# Substitutions in an antibody Fv against a DUF4258 protein

The starting design is an antibody Fv modelled with loops from both chains set against a largely helical face of its target, a DUF4258 domain-containing protein from Burkholderiales.

Target sequence: MNDANMLRIIRDLAKKTENVFIESHAKKRMRQRNITRTQVYACLLKGVIDESAHENIRGNWKCTLRHHHAGDLIRVTAAIEKDDNGDWIAVVTVF

Starting design: VH: QVQLQQSGPELVRPGASVKMSCKASGYTFTTFDIHWVKQRPGQALEWIGMIFSDPGLTTLNQKFRGKATLNVDKSSNTAYMQLSSLTSEDSAVYYCARYFFFIDYWGQGTTLTVSS VL: DIQMTQSPASLSASVGETVTITCRASENLDDDLTWYQQKQGKSPQLLVYNVDNLAEGVPSRFSGSGSGTQFSLKINSLQPEDFGGYFCQHEVNLLFTFGGGTKLEVK

Predicted complex (target, then binder):
């Protein structure tokens, strides 16, 4: 999957909050860095590729996005997960 | 000084609609989400839903789908909630609240009375 | 959806007593359980977050505990300002659920 397709999929999925799950590690990083859910969603919807799309060991496609939001630079590492009900976004970490 | 200043009390008739406001100050409005909570006299808190102030995405409690509509106006740092098809069951205090891992600031509440 | 059952619904106690309020979930929870205090006629205020972390400015006589499906808020040596409402709350993926509340009244 190339970067342009990965971005399109992420932006489409993130338009519905039920398609996004923030993993426990990412929540911990958000607390440590004072990153809000609003900033994470803004990065998913408006960000650009910071680390190119790649397939992880589990076969899920993953990338890192970056976005400047209200003066802060936010990076989000997101994976596309697949199940019987369709695709969804896992937010793996933020920084 | 984070502040959420809510609009004044409303007295309305059954079947009407009402729109209440929550004006935020003392923080960057576009970086936090706003939650709405219902509390009938002497009863538990009931979560209505939330809205990201930017980009304006919402999540509603299933019980309030078709009842509540949430909006923001980023230029005025204001969140809005509209309640439609009012009945006596909608008489309550309604709070807006800011969220960061938990609700850290609450508005003072808006009292809605629905009376024949 | 997760159901939150809070008990007791009402509790009478005297200043200086120790009380415990419980919150039970229909499923195992993560550490995303929160307690709020609401004094008569006022907005709720954060008390405990992530099960056992006291919010800034909360006296040490308050403590949270629990895991799995059962969580407790303990108030040691009640003070006059502690009487009022207490609510547990859980959040997962932007969906919030409050417990039914406990009204703590002076005996």
């Amino acid at each position: 999957m190339n970067d342009a397709n990965m971005l399109r999929i992420i932006r489409d999925l993130a338009k519905k909050t039920e398609n996004v799950f923030i993993e426990s590690h990412a929540k911990k990083r958000m607390r440590q860095r004072n990153i809000t859910r609003t900033q994470v969603y803004a990065c998913l919807l408006k960000g650009v590729i910071d680390e190119s799309a790649h397939e992880n060991i589990r076969g899920n496609w993953k990338c890192t996005l970056r976005h400047h939001h209200a003066g802060d630079l936010i990076r989000v590492t997101a994976a596309i997960e697949k199940d019987d009900n369709g695709d969804w976004i896992a937010v793996v970490t933020v920084f | 000084q984070v502040q959420l200043q809510q609009s004044g009390p409303e007295l309305v008739r059954p079947g009407a609609s009402v729109k209440m406001s929550c004006k935020a100050s003392g923080y960057t409005f576009t970086t936090f989400d706003i939650h709405w909570v219902k509390q009938r006299p002497g009863q538990a808190l009931e979560w209505i839903g939330m809205i990201f102030s930017d980009p304006g995405l919402t999540t509603l409690n299933q019980k309030f789908r078709g009842k509540a509509t949430l909006n923001v106006d980023k230029s005025s740092n204001t969140a809005y909630m509209q309640l439609s098809s009012l009945t006596s069951e909608d008489s309550a205090v309604y709070y807006c609240a800011r969220y960061f891992f938990f609700i850290d600031y609450w508005g003072q509440g808006t009292t809605l009375t629905v009376s024949s | 959806d997760i159901q939150m059952t809070q008990s007791p619904a009402s509790l009478s106690a005297s200043v200086g007593e120790t009380v415990t309020i419980t919150c039970r979930a229909s499923e195992n929870l993560d550490d995303d359980l929160t307690w709020y205090q609401q004094k008569q006629g006022k907005s709720p205020q954060l008390l405990v977050y992530n099960v056992d972390n006291l919010a800034e400015g909360v006296p040490s006589r308050f403590s949270g505990s629990g895991s799995g499906t059962q969580f407790s808020l303990k108030i040691n040596s009640l003070q006059p300002e502690d009487f009022g409402g207490y609510f547990c709350q859980h959040e997962v993926n932007l969906l919030f659920t409050f417990g039914g509340g406990t009204k703590l009244e002076v005996k």

Numbering is sequential along each chain, and residues without a chain label belong to the target. At the centre, Arg37 forms salt bridges with heavy-chain Asp33 and light-chain Glu91, while heavy-chain Phe52 rests against Arg37, Thr38 and Tyr41. On the flanks, heavy-chain Asp54 pairs with Lys46, and light-chain Asp32 with Lys27 and Arg31. All structures and outcomes here come from computation, not measurement.

## 1. Heavy-chain D54N + L57T

After heavy-chain D54N + L57T, predicted affinity is far lower than at the start. Asparagine removes the charge that paired with Lys46, and threonine shortens a side chain that lay against Lys15 and Thr17. No reliable pose emerges, so the new contacts are unknown.

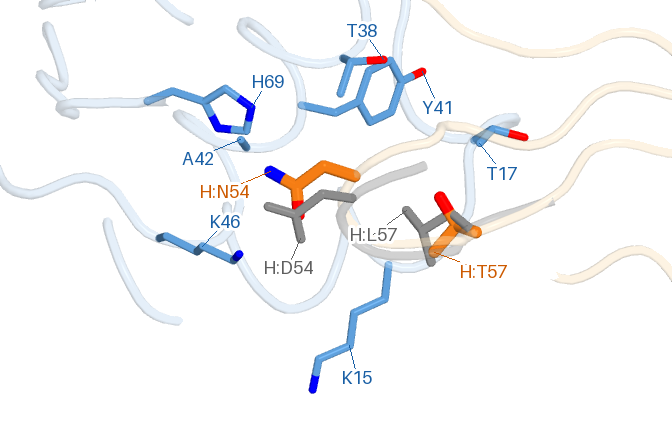
Heavy-chain D54N + L57T laid onto the earlier pose, with old side chains gray, new ones orange and target residues, including Lys15, Thr17 and Lys46, blue. Dashes in these pictures mark polar contacts in a single prediction; a bond that most other predictions lack is treated as absent in the text.

## 2. Heavy-chain D54Q + F101V

Heavy-chain D54Q + F101V seems to hurt predicted binding. Glutamine keeps contact with His69 but loses the Lys46 salt bridge, while valine reaches Arg31 but no longer Met30. Heavy-chain Asp33 also loses its bridge to Arg37, so several losses may contribute.

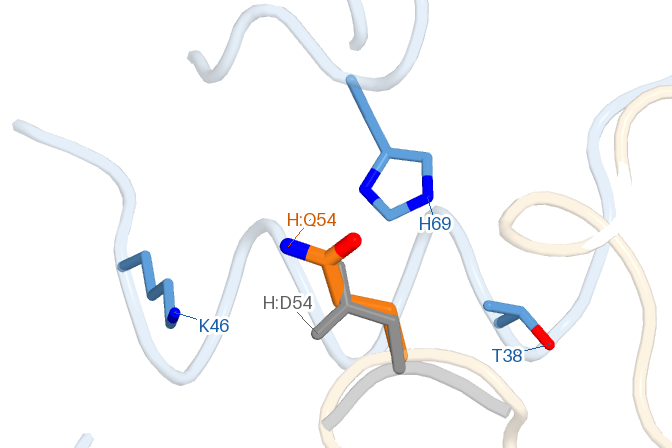
Heavy-chain D54Q beside target Thr38, Lys46 and His69.

## 3. Heavy-chain F52D + L57R

Carrying heavy-chain F52D + L57R, the binder is predicted to bind far worse than the working design. It cannot be placed with confidence. Plausibly, aspartate cannot replace the ring against Tyr41, and arginine is unwelcome near positive Lys15.

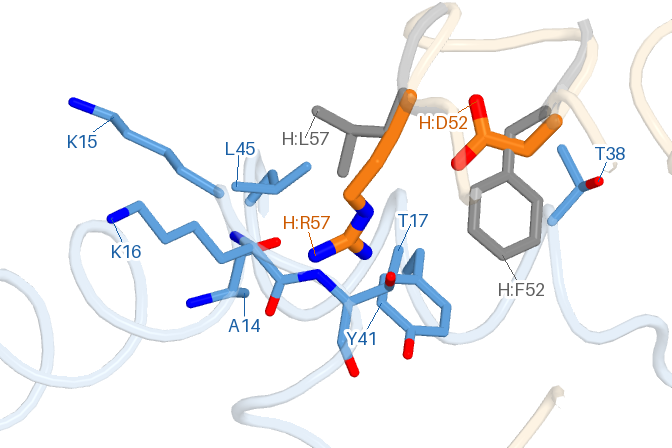
Heavy-chain F52D + L57R laid onto the earlier pose, near target Lys15, Thr17, Thr38 and Tyr41.

## 4. Heavy-chain F32L + F52Y + D54E

After heavy-chain F32L + F52Y + D54E, computed affinity is much lower. Leucine still meets Thr36, tyrosine keeps the ring's contacts and adds Thr17, and glutamate retains the Lys46 bridge. Glutamate leaves His69 and heavy-chain Asp33 loses a backbone hydrogen bond to Thr38, but these changes hardly explain so large a drop.

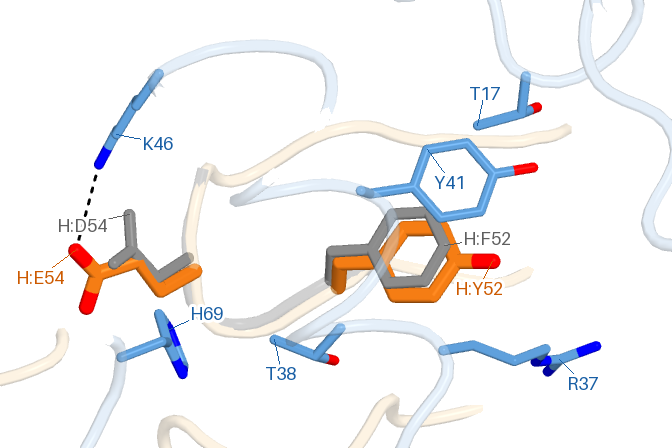
Heavy-chain F52Y + D54E with target Arg37, Tyr41, Lys46 and His69.

## 5. Heavy-chain T28L + D54T + light-chain F96E

Heavy-chain T28L + D54T + light-chain F96E seems not to matter for predicted binding. Threonine gives up the Lys46 bridge, while leucine settles against Ala70 and glutamate forms a new bridge to Arg37. Gains and losses may cancel, and the starting design is kept.

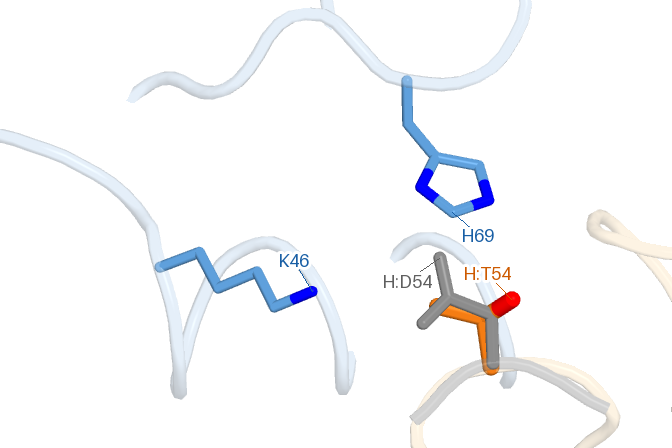
Heavy-chain D54T near target Lys46 and His69.

## 6. Heavy-chain P55L + light-chain N50W

Carrying heavy-chain P55L + light-chain N50W, the binder is predicted to bind better, and it becomes the working design. Proline touched Leu45, whereas leucine lies against Thr38 and Tyr41. Tryptophan covers Arg31, which asparagine only grazed. Both offer more nonpolar surface, a likely benefit, though neither is tested alone. Elsewhere, heavy-chain Thr30 and Thr31 lose backbone hydrogen bonds, while heavy-chain Arg65 gains a bridge to Glu18.

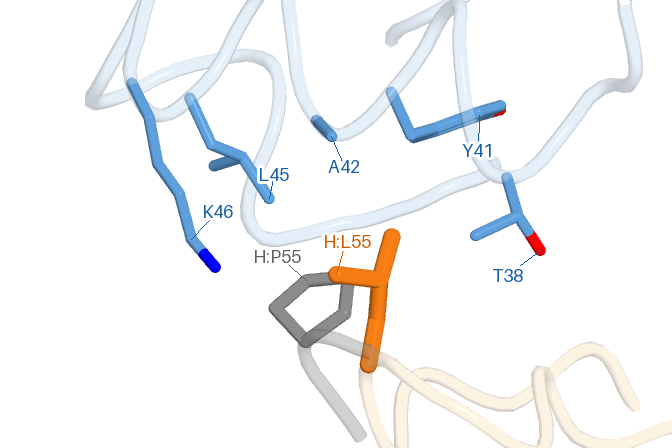
Heavy-chain P55L among target Thr38, Tyr41, Ala42 and Leu45.

## 7. Light-chain E91D + L94Y

After light-chain E91D + L94Y, modelled affinity is lower. Aspartate preserves the Arg37 bridge, but tyrosine keeps only Arg37 of leucine's partners, losing Thr17 and Tyr41. The ring may fit this space poorly. The bridge from heavy-chain Arg65 to Glu18 also disappears.

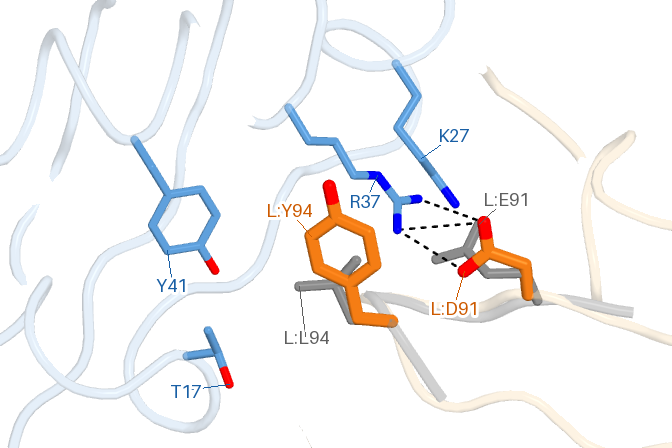
Light-chain E91D + L94Y with target Thr17, Lys27, Arg37 and Tyr41.

## 8. Heavy-chain T59M + light-chain D30Q

Heavy-chain T59M + light-chain D30Q appears to leave predicted binding about the same. Methionine trades a hydrogen bond to Thr17 for packing against Thr17 and Glu18. Glutamine keeps the Ser24 hydrogen bond and replaces the Lys27 bridge with another hydrogen bond. Neither substitution is retained.

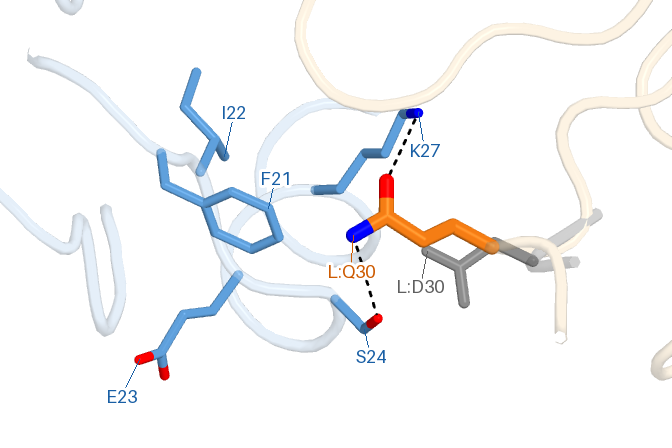
Light-chain D30Q beside target Ser24 and Lys27.

## 9. Heavy-chain F52D + light-chain N93G

Carrying heavy-chain F52D + light-chain N93G, the binder is expected to bind far worse than the working design. The central ring again gives way to a charge, and glycine removes a side chain that touched Phe21 and hydrogen-bonded to the Ile22 backbone. No dependable pose results.

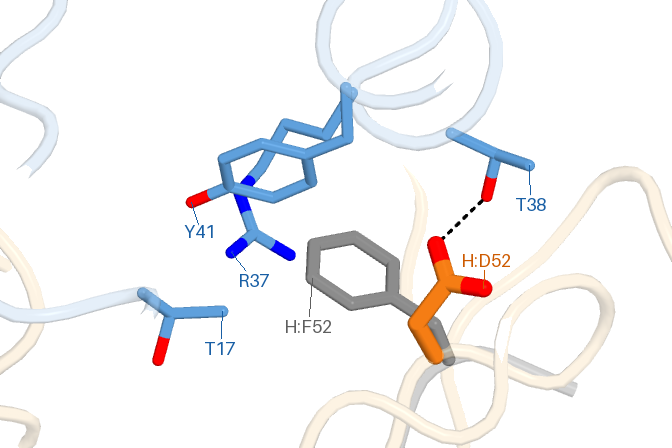
Heavy-chain F52D with target Thr17, Arg37, Thr38 and Tyr41.

## 10. Heavy-chain F32A + F100Y + F101M

After heavy-chain F32A + F100Y + F101M, predicted affinity is higher, and all three substitutions are carried forward. Alanine replaces a ring with no stable target contact. Tyrosine stays against Thr36 and adds a hydrogen bond to Asn34. Methionine keeps Ile35 and gains Thr36, leaving Met30, Arg31 and Asn34. A better fit to this target loop is plausible, but credit cannot be divided.

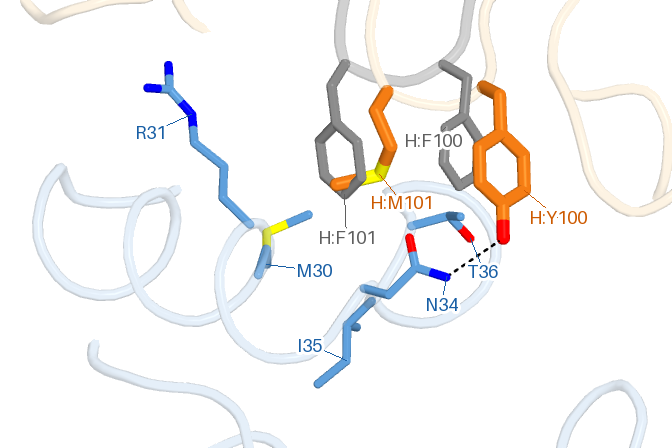
Heavy-chain F100Y + F101M near target Arg31, Asn34, Ile35 and Thr36.

## 11. Heavy-chain Y99E + light-chain L94V

Heavy-chain Y99E + light-chain L94V seems to help predicted binding, and both enter the working design. Glutamate replaces tyrosine's hydrogen bond and packing at Arg37 with a salt bridge, which should suit the arginine's charge. The smaller valine keeps Thr17 and Arg37 but releases Tyr41. Either may contribute, as may new packing from heavy-chain Phe52 and Leu55, although the Asn34 hydrogen bond is lost.

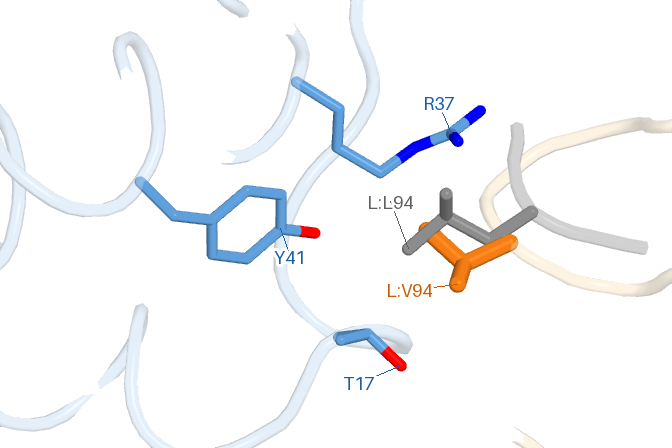
Light-chain L94V beside target Thr17, Arg37 and Tyr41.

## 12. Heavy-chain F52E + light-chain D32Q

Carrying heavy-chain F52E + light-chain D32Q, the binder is modelled as binding far worse than the working design. Glutamate puts a charge where the ring packed, and glutamine neutralizes a partner of Lys27 and Arg31. The pose is too uncertain to show replacement contacts.

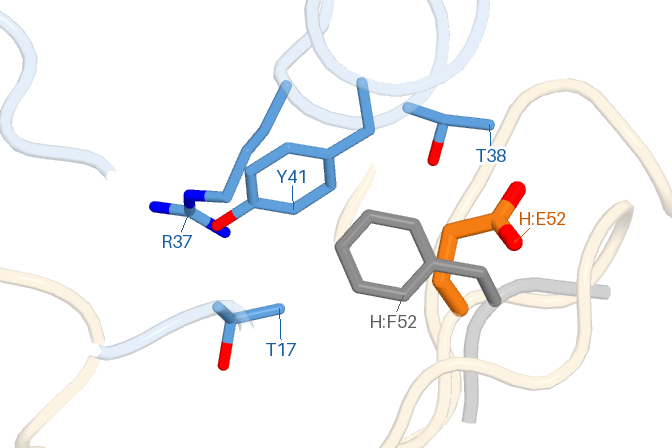
Heavy-chain F52E with target Thr17, Arg37, Thr38 and Tyr41.

## 13. Heavy-chain Y100K + light-chain V94D

After heavy-chain Y100K + light-chain V94D, computed affinity is lower. Lysine scarcely reaches Thr36, where tyrosine packed. Aspartate exchanges valine's packing for an Arg37 bridge and a Tyr41 hydrogen bond, while heavy-chain Phe52, Leu55 and Leu57 lose some packing. The new polar contacts apparently do not repay these losses.

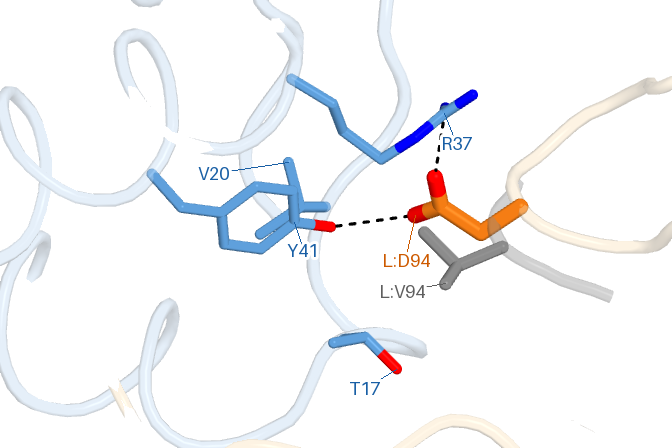
Light-chain V94D among target Thr17, Val20, Arg37 and Tyr41.

## 14. Light-chain D30Y + D31N

Light-chain D30Y + D31N seems to make little difference to predicted binding and is not kept. Tyrosine loses the bonds to Ser24, Lys27 and Arg31, while asparagine preserves a backbone hydrogen bond to Arg31. New bridges, from light-chain Glu91 to Lys27 and heavy-chain Asp54 to Lys46, may compensate.

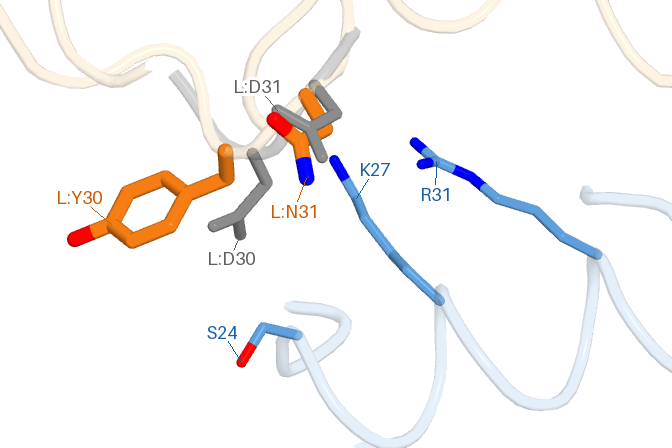
Light-chain D30Y + D31N near target Ser24, Lys27 and Arg31.

## 15. Heavy-chain T31L + F52V

Carrying heavy-chain T31L + F52V, the binder is predicted to bind much worse than the working design. Leucine gains packing against Gln39 and Ala70, but valine holds only Thr38 and Tyr41. Both it and light-chain Val94 lose Thr17 and Arg37, suggesting that a small nonpolar side chain leaves the centre underfilled.

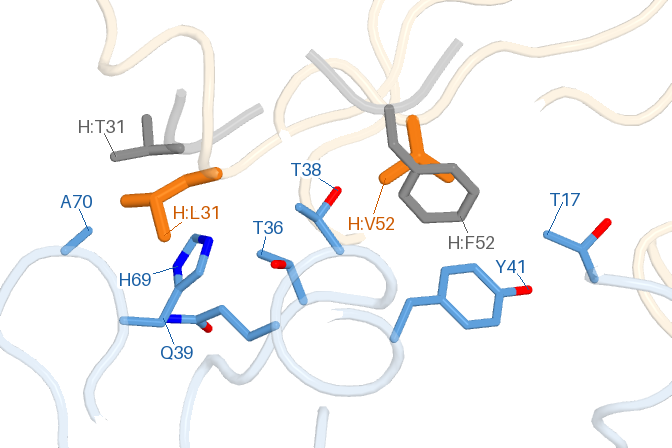
Heavy-chain T31L + F52V with target Thr17, Thr38, Gln39, Tyr41 and Ala70.

## 16. Heavy-chain Y100H + light-chain D32M

After heavy-chain Y100H + light-chain D32M, expected affinity is about the same, and the working design stands. Histidine maintains ring packing against Thr36. Methionine forfeits the Lys27 and Arg31 bridges, perhaps offset by heavy-chain Asp54 pairing with Lys46.

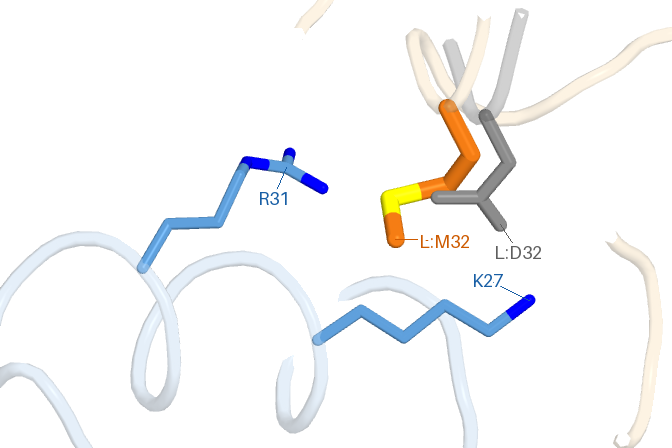
Light-chain D32M beside target Lys27 and Arg31.

## 17. Heavy-chain F52Y + E99R + light-chain W50N

Heavy-chain F52Y + E99R + light-chain W50N seems to hurt predicted binding severely. Tyrosine loses Thr17, arginine replaces the Arg37 bridge with a nearby like charge, and asparagine gives up most of tryptophan's contact with Arg31. Repulsion and lost packing probably both contribute.

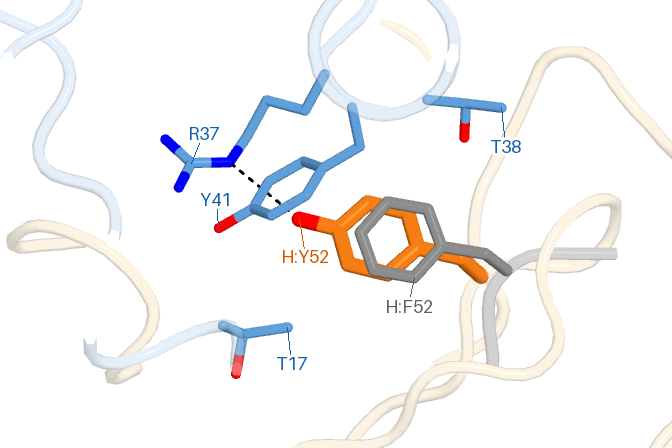
Heavy-chain F52Y with target Thr17, Arg37, Thr38 and Tyr41.

## The resulting design

Variant 11 is the best overall, with a confidently modelled interface and far better predicted binding than the start. It carries heavy-chain F32A + P55L + Y99E + F100Y + F101M and light-chain N50W + L94V.

Final sequence: VH: QVQLQQSGPELVRPGASVKMSCKASGYTFTTADIHWVKQRPGQALEWIGMIFSDLGLTTLNQKFRGKATLNVDKSSNTAYMQLSSLTSEDSAVYYCAREYMFIDYWGQGTTLTVSS VL: DIQMTQSPASLSASVGETVTITCRASENLDDDLTWYQQKQGKSPQLLVYWVDNLAEGVPSRFSGSGSGTQFSLKINSLQPEDFGGYFCQHEVNVLFTFGGGTKLEVK

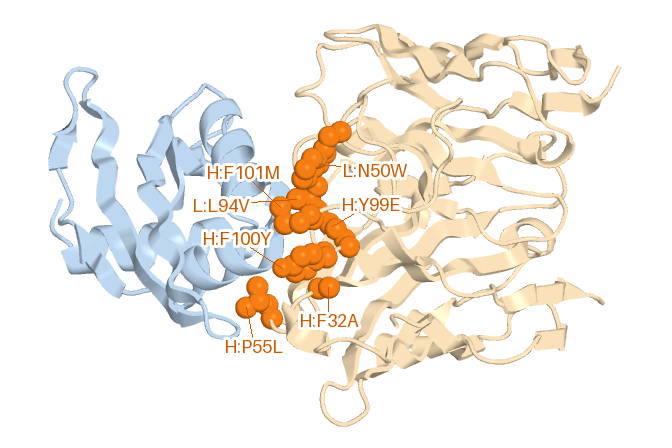
The whole final complex, with the target pale blue, the binder pale orange and side chains that differ from the start as orange spheres.

The predictions favor nonpolar packing around Thr17, Thr38 and Tyr41, with acidic partners for Arg37 at heavy-chain 99 and light-chain 91. Heavy-chain Phe52 appears central: every variant replacing it, even with tyrosine, fares far worse, although each also carries other substitutions. The favored combination has aliphatic side chains at heavy-chain 55 and 57 and light-chain 94, a ring at heavy-chain 100 and methionine at heavy-chain 101 against Thr36, and light-chain Trp50 against Arg31.

The flanking acids at heavy-chain 54 and light-chain 30 and 32 look more negotiable, since each can be lost at little predicted cost in a variant that gains a bridge elsewhere. The predictions argue against replacing heavy-chain Phe52, placing positive charge beside Arg37, putting a bulky ring or an acid at light-chain 94, or trading central packing for polar contacts.